A phenylalanine sits on a helix of our target, a DUF7344 domain-containing protein from Natrinema sp. CBA1119. Around it lies a nonpolar patch, bordered by arginines and other polar side chains. Against this site we place a helical minibinder of 65 residues. Every structure and every effect on binding here is computed, and none has been measured.

The target sequence is: MTNTECGRAFPMSLEDVFQAVSNSRRRRVILSVDRVENGVDANQLSIEIASRENAIDPSKMTGEQRSRVYVNLVQDHLITLDELNVARYDPRSKLVKATDTTAPLARLIREVTADCYTPVEDAGE

The starting binder is: PPKYTFEELAEMFKEDGHSSEEDVEFVISLASFLTGLPYEEVKEIFMTSEESPKETFLKVVEKYQ

Folding the sequences together gives this model.
């Protein structure tokens, strides 16, 4: 797999794929950054993630709920994704931008999620 | 026989102070997707493996690609 010279070669090792997508917050960052052309503010990411995790409308979220996620993102997950070249994080502007690996990983995450609801069709062959 | 319950596997994925059954389910689903093996077969491999979830993932995907 890793030695294929075709234009379809996945841009990262299996180990790096696992590291990037094995955590729900990292998966959400990848998906959110892939949806936009010009990057996503880390504060906005924290709101989206905290809202999903707590099942709370963003307008009703406390500052404490958002802040806990924000600190975790900027001190851990955004650093990790930047190191993996999955998403570029600028700690000065707090913007997180896509790289060439963002879209392939986002597609992988979406395919894995979608495949879980229709396994019979794939197994039928 | 299983070495871990599903709950024990979820504890191994705990990074953010919370049990992460969602992450375990995703990782098993990802390995199933990449290998073409049924989800339940991959889950059994993870539950009976003596290695970390990361090592199990790498070995399963490399073996069955």
């Amino acid at each position: 797999m890793t030695n294929t010279e075709c234009g379809r070669a996945f841009p990262m090792s299996l180990e790096d794929v696992f590291q990037a997508v094995s955590n729900s917050r990292r998966r959400r960052v990848i998906l959110s950054v892939d949806r936009v052309e010009n990057g996503v503010d880390a504060n906005q990411l924290s709101i989206e993630i905290a809202s999903r995790e707590n099942a709370i409308d963003p307008s009703k979220m406390t500052g404490e709920q958002r802040s806990r996620v924000y600190v975790n993102l900027v001190q851990d997950h955004l650093i990790t994704l930047d190191e993996l070249n999955v998403a570029r994080y600028d700690p000065r502007s707090k913007l997180v931008k896509a790289t060439d690996t963002t879209a392939p990983l986002a597609r992988l995450i979406r395919e894995v999620t979608a495949d879980c609801y229709t396994p019979v069709e794939d197994a039928g062959e | 026989p299983p070495k871990y319950t599903f709950e024990e596997l979820a504890e191994m994925f705990k990074e953010d102070g919370h049990s992460s059954e969602e992450d375990v389910e995703f990782v098993i689903s990802l390995a199933s997707f990449l290998t073409g093996l049924p989800y339940e077969e991959v889950k059994e491999i993870f539950m009976t493996s003596e290695e970390s979830p990361k090592e199990t993932f790498l070995k399963v995907v490399e073996k069955y690609q």

Our phenylalanine is the target's Phe18, and the binder surrounds it with Phe13, Val27, Lys54 and Phe57. From binder helix 2, Phe26, Leu30 and Phe33 all reach the target's Val112, while Glu22 and Asp23 pair with its Arg27. Binder helix 4 covers the target's Leu14, and a loop carrying the binder's Glu15 and Asp16 meets the polar edge. Each candidate makes replacements in the binder and is compared with the running best, initially this starting design.

We begin with Asp16→Trp + Val27→Asn + Phe33→Met + Leu58→Lys, and predicted affinity is lower. In the binder's loop, tryptophan gives up the aspartate's hydrogen bonds to the target's Asn23, Asn72 and His77 and leans on Phe18 instead. Met33 leaves target Leu108, Lys58 leaves target Leu14, and the pose shifts. Asn27 adds a hydrogen bond to the backbone of target Ser22, but that seems too little compensation.

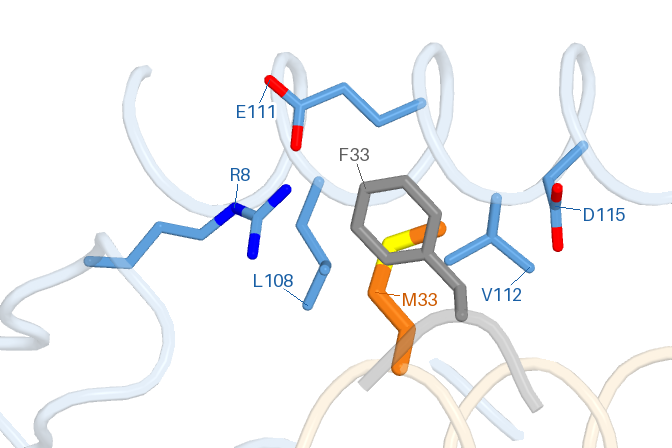
Phe33→Met near target Leu108, Glu111, Val112 and Asp115, with the old side chain gray, the new one orange and target residues blue. These views use one predicted model apiece and draw its polar contacts as dashes; the discussion ignores those that don't recur across predictions.

Next comes Asp23→Glu + Phe26→Met + Leu34→Ala + Lys54→Asp, with a large predicted loss. The binder cannot be placed reliably, so we have no new contacts to read. Previously, Phe26 lay against the target's Val21, Arg27, Ile109 and Val112, and Lys54 formed a salt bridge with the target's Glu15. Removing that ring and reversing that charge are plausible causes.

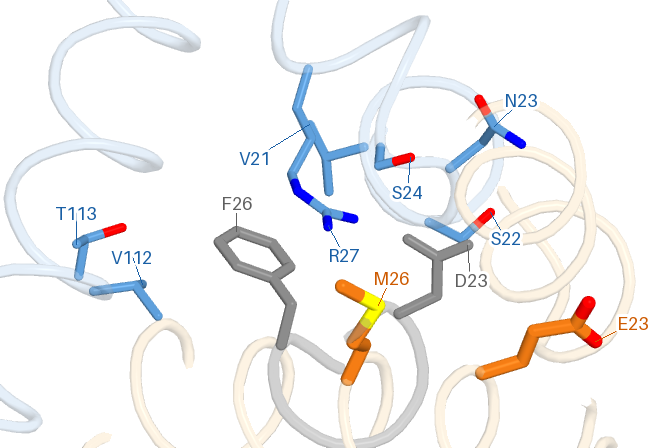
Phe26→Met + Asp23→Glu, with the variant laid onto the earlier pose, near target Val21, Ser24, Arg27 and Val112.

The combination Glu22→Leu + Phe26→Leu + Val27→Ile + Glu62→Arg is expected to reduce affinity sharply. Leu22 cannot keep the salt bridges to target Arg27 and Arg52, and the smaller Leu26 no longer reaches target Val21 or Ile109. Ile27 keeps valine's partners, and position 62 only grazes the target either way. Some contacts of the binder's loop go too, so the damage appears widespread.

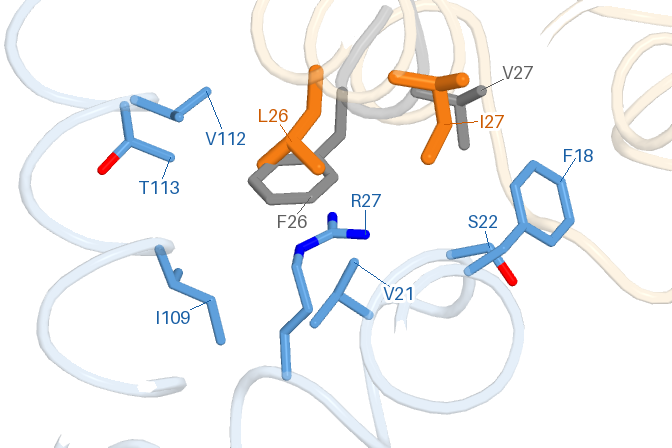
Phe26→Leu + Val27→Ile near target Phe18, Val21, Arg27, Ile109 and Val112.

Now a single replacement in helix 1, Phe13→Met, gives a predicted gain. The old ring rested on the target's Phe18, whereas methionine only brushes Phe18 and Ser22. Perhaps a flexible chain lets its neighbors settle better, but the contacts do not explain the result. We carry Met13 forward in the running best.

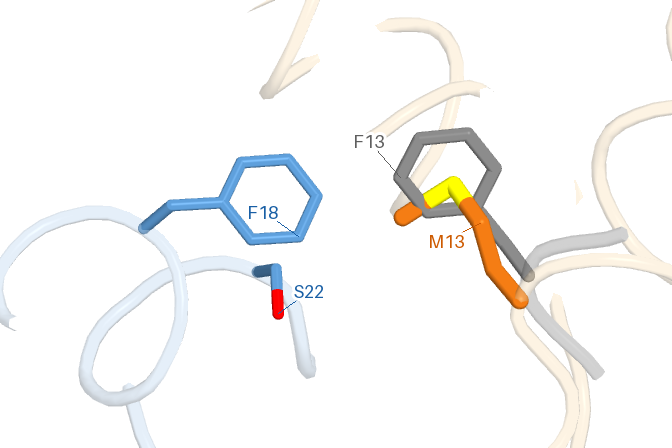
Phe13→Met beside target Phe18 and Ser22.

With Met13→Ile + Leu34→Tyr + Leu58→Phe + Val61→Leu, predicted affinity falls. Tyr34 now lies against the target's Thr4 and Leu14, Phe58 extends to its Phe18, and Leu61 stays on Leu14. Meanwhile Ile13 slips away from Phe18, and binder Lys54 stops leaning on target Glu15. Crowding is possible, though the added contacts offer no clear explanation.

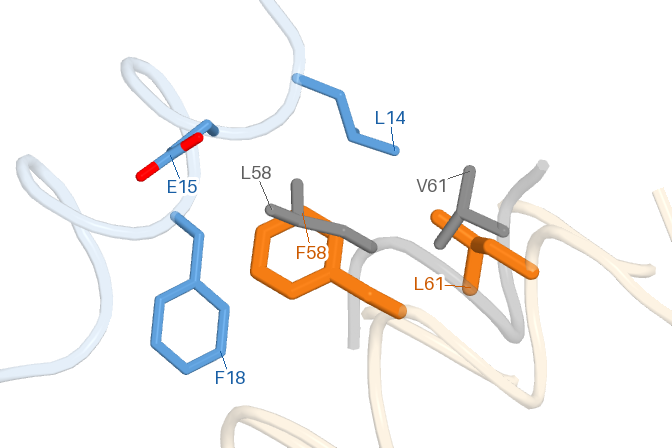
Leu58→Phe + Val61→Leu near target Leu14, Glu15 and Phe18.

Phe33→Tyr, in helix 2, leaves predicted affinity about the same. The ring still covers the target's Leu108, Glu111 and Val112, and its hydroxyl adds a hydrogen bond to Glu111. Such a bond competes with water, which may be why it earns so little. The running best keeps phenylalanine.

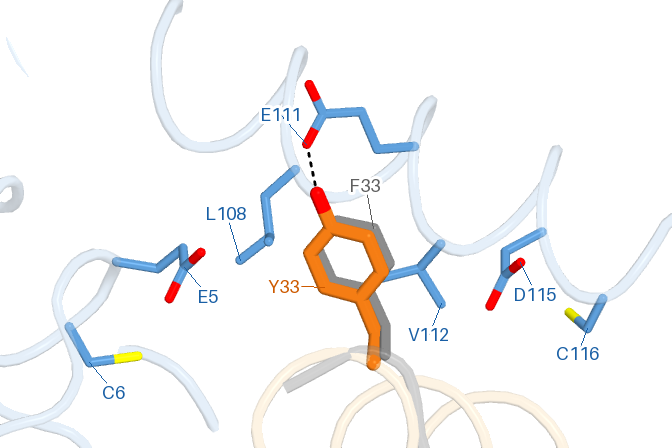
Phe33→Tyr near target Leu108, Glu111, Val112 and Asp115.

At the same position, Phe33→Trp brings no appreciable predicted change. The larger ring meets the same target residues, Leu108, Glu111 and Val112. This spot seems to accept different aromatics without rewarding extra size, and again Phe33 stays.

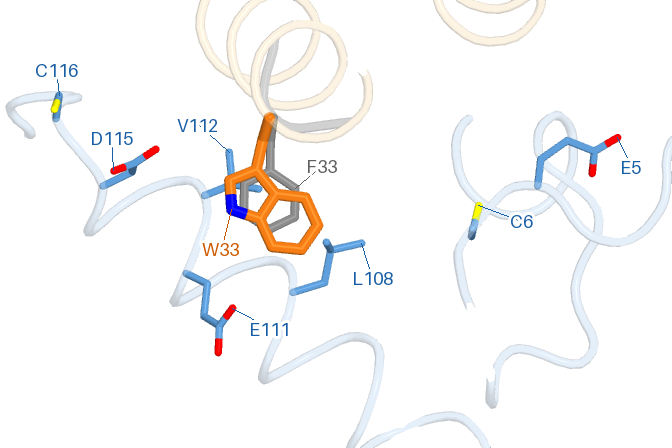
Phe33→Trp near target Leu108, Glu111, Val112 and Asp115.

For Glu15→Lys + His18→Trp + Asp23→Glu + Phe33→Arg, predicted affinity is much lower. Reversing the charge at binder position 15 removes the salt bridge to target Arg26. Arg33 pairs with the target's Glu111 and Asp115 but abandons Leu108 and Val112. Trp18 gains a hydrogen bond to target Glu53, and Glu23 keeps the link to target Arg27. The new polar contacts apparently cannot repay what is lost.

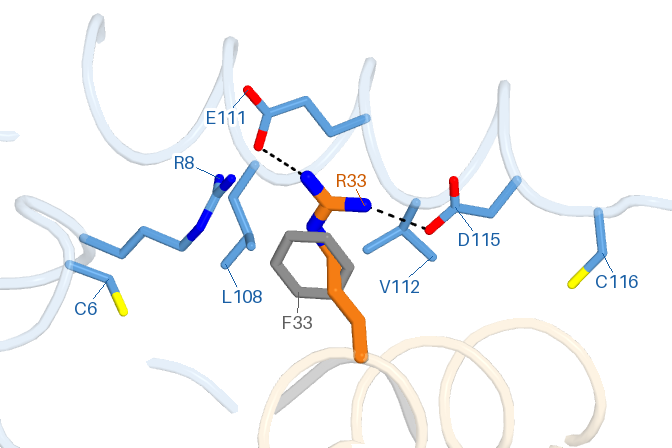
Phe33→Arg near target Leu108, Glu111, Val112 and Asp115.

Phe26→Trp, on its own, is expected to reduce affinity. Tryptophan retains the target's Val21, Arg27, Ile109 and Val112 and even hydrogen-bonds to its Thr113, so the contacts alone do not account for this. We might infer that this recess in the target fits phenylalanine more closely than it fits a bulkier ring.

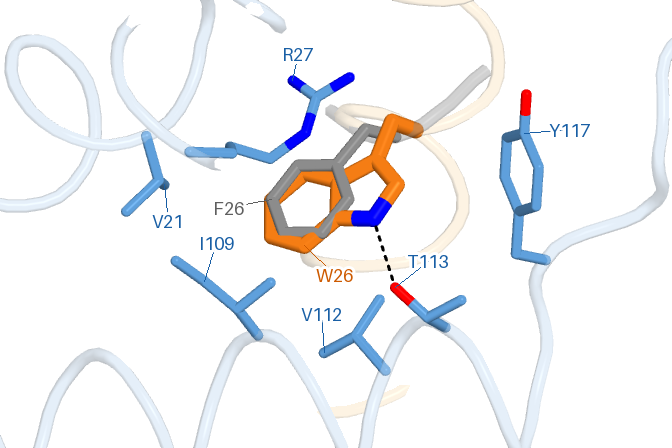
Phe26→Trp among target Val21, Arg27, Ile109, Val112 and Thr113.

Our next candidate, Glu22→Met + Leu30→Phe + Lys54→Leu + Val61→Ile, shows a steep predicted loss. Met22 and Leu54 give up salt bridges to the target's Arg27 and Glu15, respectively. Phe30 spreads beyond target Leu108 onto Val17, Val21 and Val112, while Ile61 stays on target Leu14. The pose shifts, and binder Glu15 parts from target Arg26. Charge pairs may help hold the helices in register.

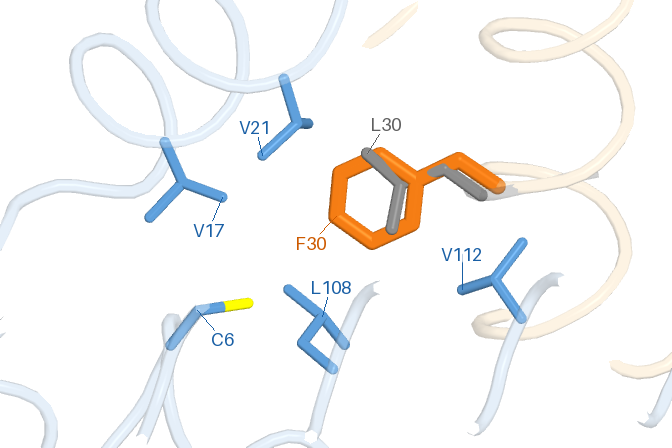
Leu30→Phe near target Val17, Val21, Leu108 and Val112.

Take Phe26→Asp + Leu30→Met + Phe33→Lys + Phe57→Tyr, where predicted affinity drops a long way. Asp26 pairs with target Arg27 but leaves the surrounding nonpolar residues, and binder Glu22 loses its own bridge to that arginine. Lys33 retains only target Glu111. Met30 covers more of the patch, and Tyr57 hydrogen-bonds to the backbone of target Leu14, yet swapping rings for charges probably outweighs both.

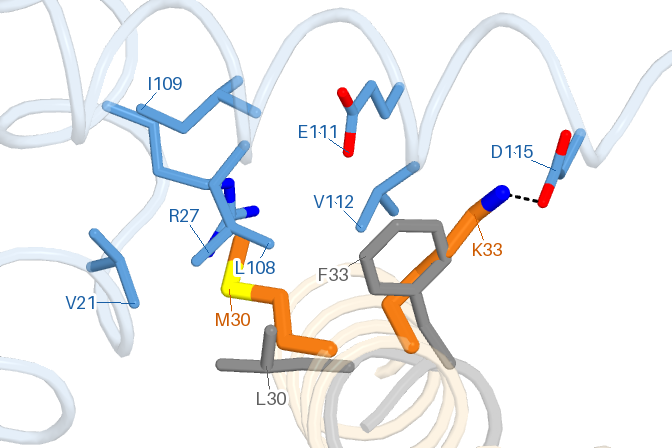
Phe33→Lys + Leu30→Met near target Val21, Leu108, Ile109, Glu111 and Val112.

Met13→Tyr + Glu15→Tyr + Phe57→Trp + Leu58→Ile comes out as a predicted loss. Neither tyrosine finds a lasting partner, and the salt bridge to target Arg26 is gone. Trp57 touches the target's Leu14 as well as Phe18, but Ile58 lets go of Leu14. The added aromatic surface seems largely unused.

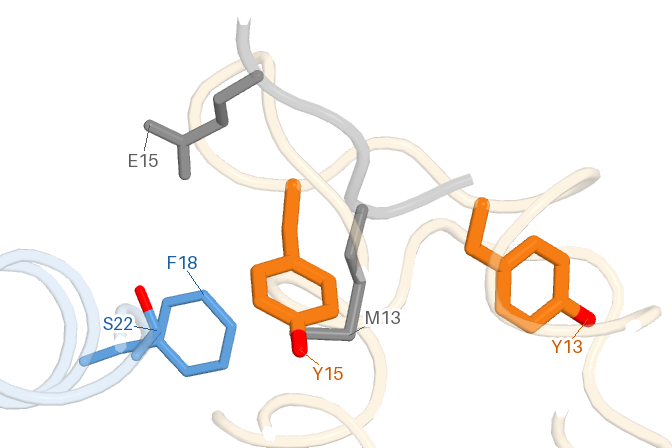
Glu15→Tyr + Met13→Tyr, with the old binder laid onto the new pose, near target Phe18 and Ser22.

Back in helix 2, Ser29→Ala is predicted to be roughly neutral. Both small side chains just skim the target's Val112, which suggests the hydroxyl contributes little. The running best is unchanged.

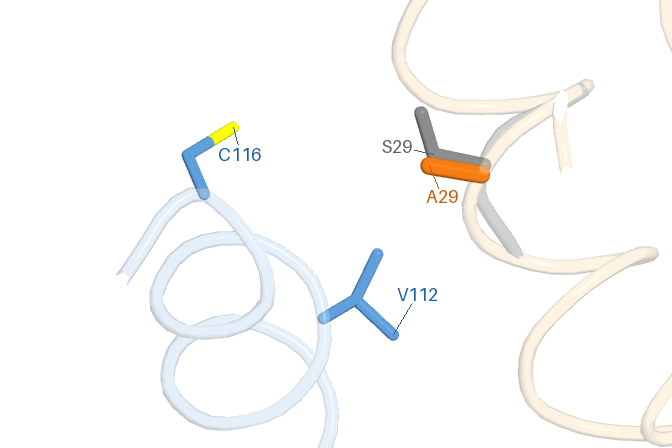
Ser29→Ala near target Val112 and Cys116.

His18→Leu + Val27→Leu + Leu30→Phe + Leu58→Ile is expected to reduce affinity greatly. Leu18 largely loses the histidine's contact with target Arg25, Ile58 again leaves target Leu14, and Leu27 keeps the target's Phe18 and Ser22. Phe30 once more spreads onto target Val17, Val21 and Val112. Both candidates with this ring fare badly, hinting at crowding, though neither isolates it.

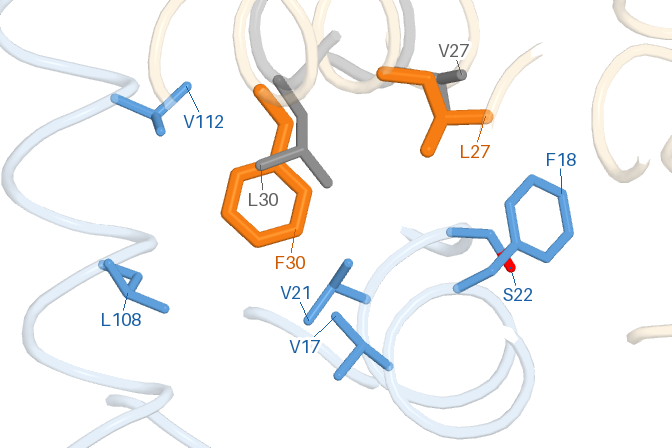
Leu30→Phe + Val27→Leu near target Val17, Phe18, Val21, Ser22 and Leu108.

With Glu25→Tyr + Ser29→Gly + Thr48→Asn + Glu62→Arg, predicted affinity is higher. Neither glutamate had a stable partner; now Tyr25 rests on the target's Val120, and Arg62, in helix 4, forms a salt bridge with its Glu15. Gly29 lightly touches target Val112 and Cys116, while position 48, in helix 3, stays off the interface. Extending the rim probably helps, but no one replacement can claim the credit, and Arg62 also appeared in an earlier loss, without this bridge. All four join the running best.

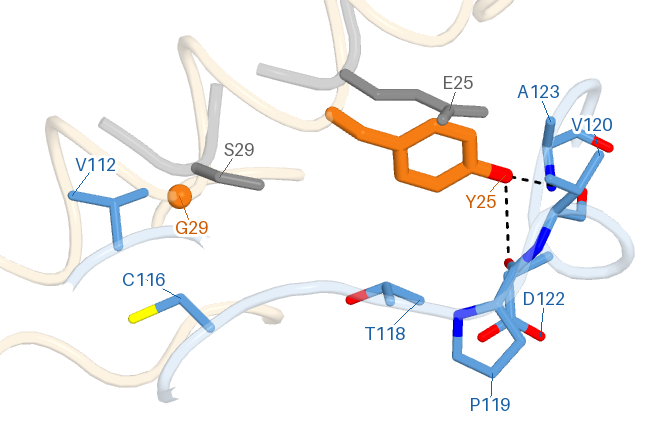
Glu25→Tyr + Ser29→Gly near target Val112, Cys116 and Val120.

From there, Glu22→Thr + Phe33→Tyr + Phe57→Val + Arg62→His lowers predicted affinity. Thr22 trades the salt bridge to target Arg27 for contacts with Pro119 and Glu121. His62 loses the bridge to target Glu15, and Val57 keeps target Phe18 but not Leu14. Tyr33 again hydrogen-bonds to target Glu111, and since it was neutral alone, suspicion falls on the others.

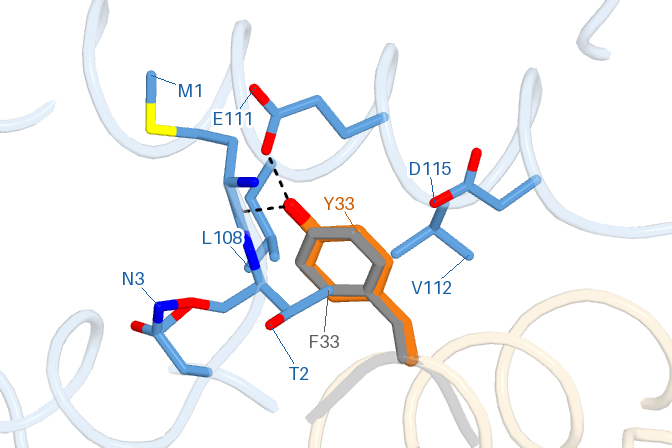
Phe33→Tyr near target Leu108, Glu111, Val112 and Asp115.

Met13→Arg + Glu15→Leu + Phe57→Asn + Leu58→Val produces a large predicted loss. None of the new side chains holds a consistent contact. Positions 57 and 58 both release the target's Leu14, and the bridge to its Arg26 disappears. The pose shifts, and binder Asp16 loses its hydrogen bonds to target Asn72 and His77. The binder seems to have lost anchors on both sides of the target's Phe18.

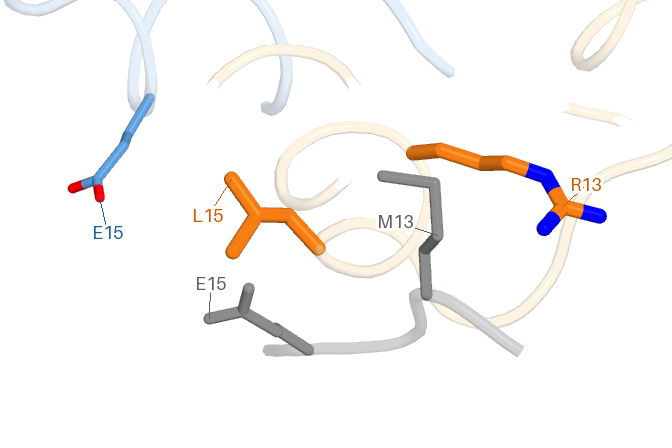
Glu15→Leu + Met13→Arg, with the old binder laid onto the new pose, shown with the target's Glu15.

The best design overall therefore carries Phe13→Met + Glu25→Tyr + Ser29→Gly + Thr48→Asn + Glu62→Arg. Its predicted affinity is higher than that of the start, and its interface is modelled with confidence.

Its sequence is: PPKYTFEELAEMMKEDGHSSEEDVYFVIGLASFLTGLPYEEVKEIFMNSEESPKETFLKVVRKYQ

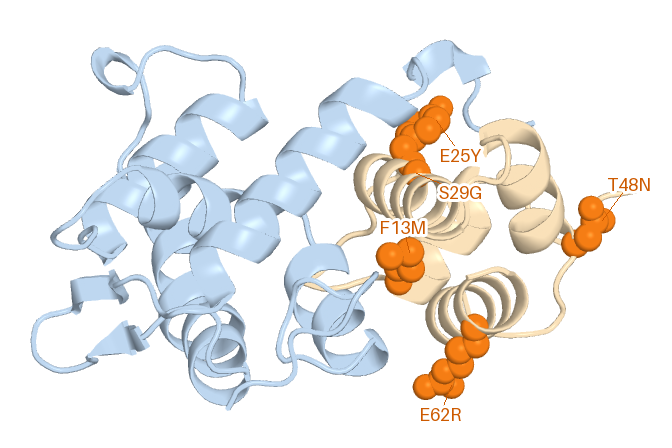
The final complex, with the target pale blue, the binder pale orange and side chains that differ from the start as orange spheres.

So what does this target want? The predictions favor a nonpolar core of well-fitted side chains. On binder helix 2, that means phenylalanine at 26 against target Val21, Ile109 and Val112, valine at 27 on target Phe18, leucine at 30, and any of the tested aromatics at 33 over target Leu108 and Val112. On helix 4, Phe57, Leu58 and Val61 cover the target's Leu14, with Phe57 and Lys54 also on Phe18. At binder position 13, methionine is preferred to phenylalanine.

Around that core, the predictions favor keeping the binder's acids: Glu15 for target Arg26, Glu22 and Asp23 for target Arg27, and Asp16 for its hydrogen bonds to target Asn23, Asn72 and His77. They also favor the set that brings Tyr25 to target Val120 and Arg62 to target Glu15. They argue against tryptophan at 26 and, less certainly because these replacements came in groups, against charges at 26 or 33, a ring at 30, smaller side chains at 57, and trading salt bridges for nonpolar bulk.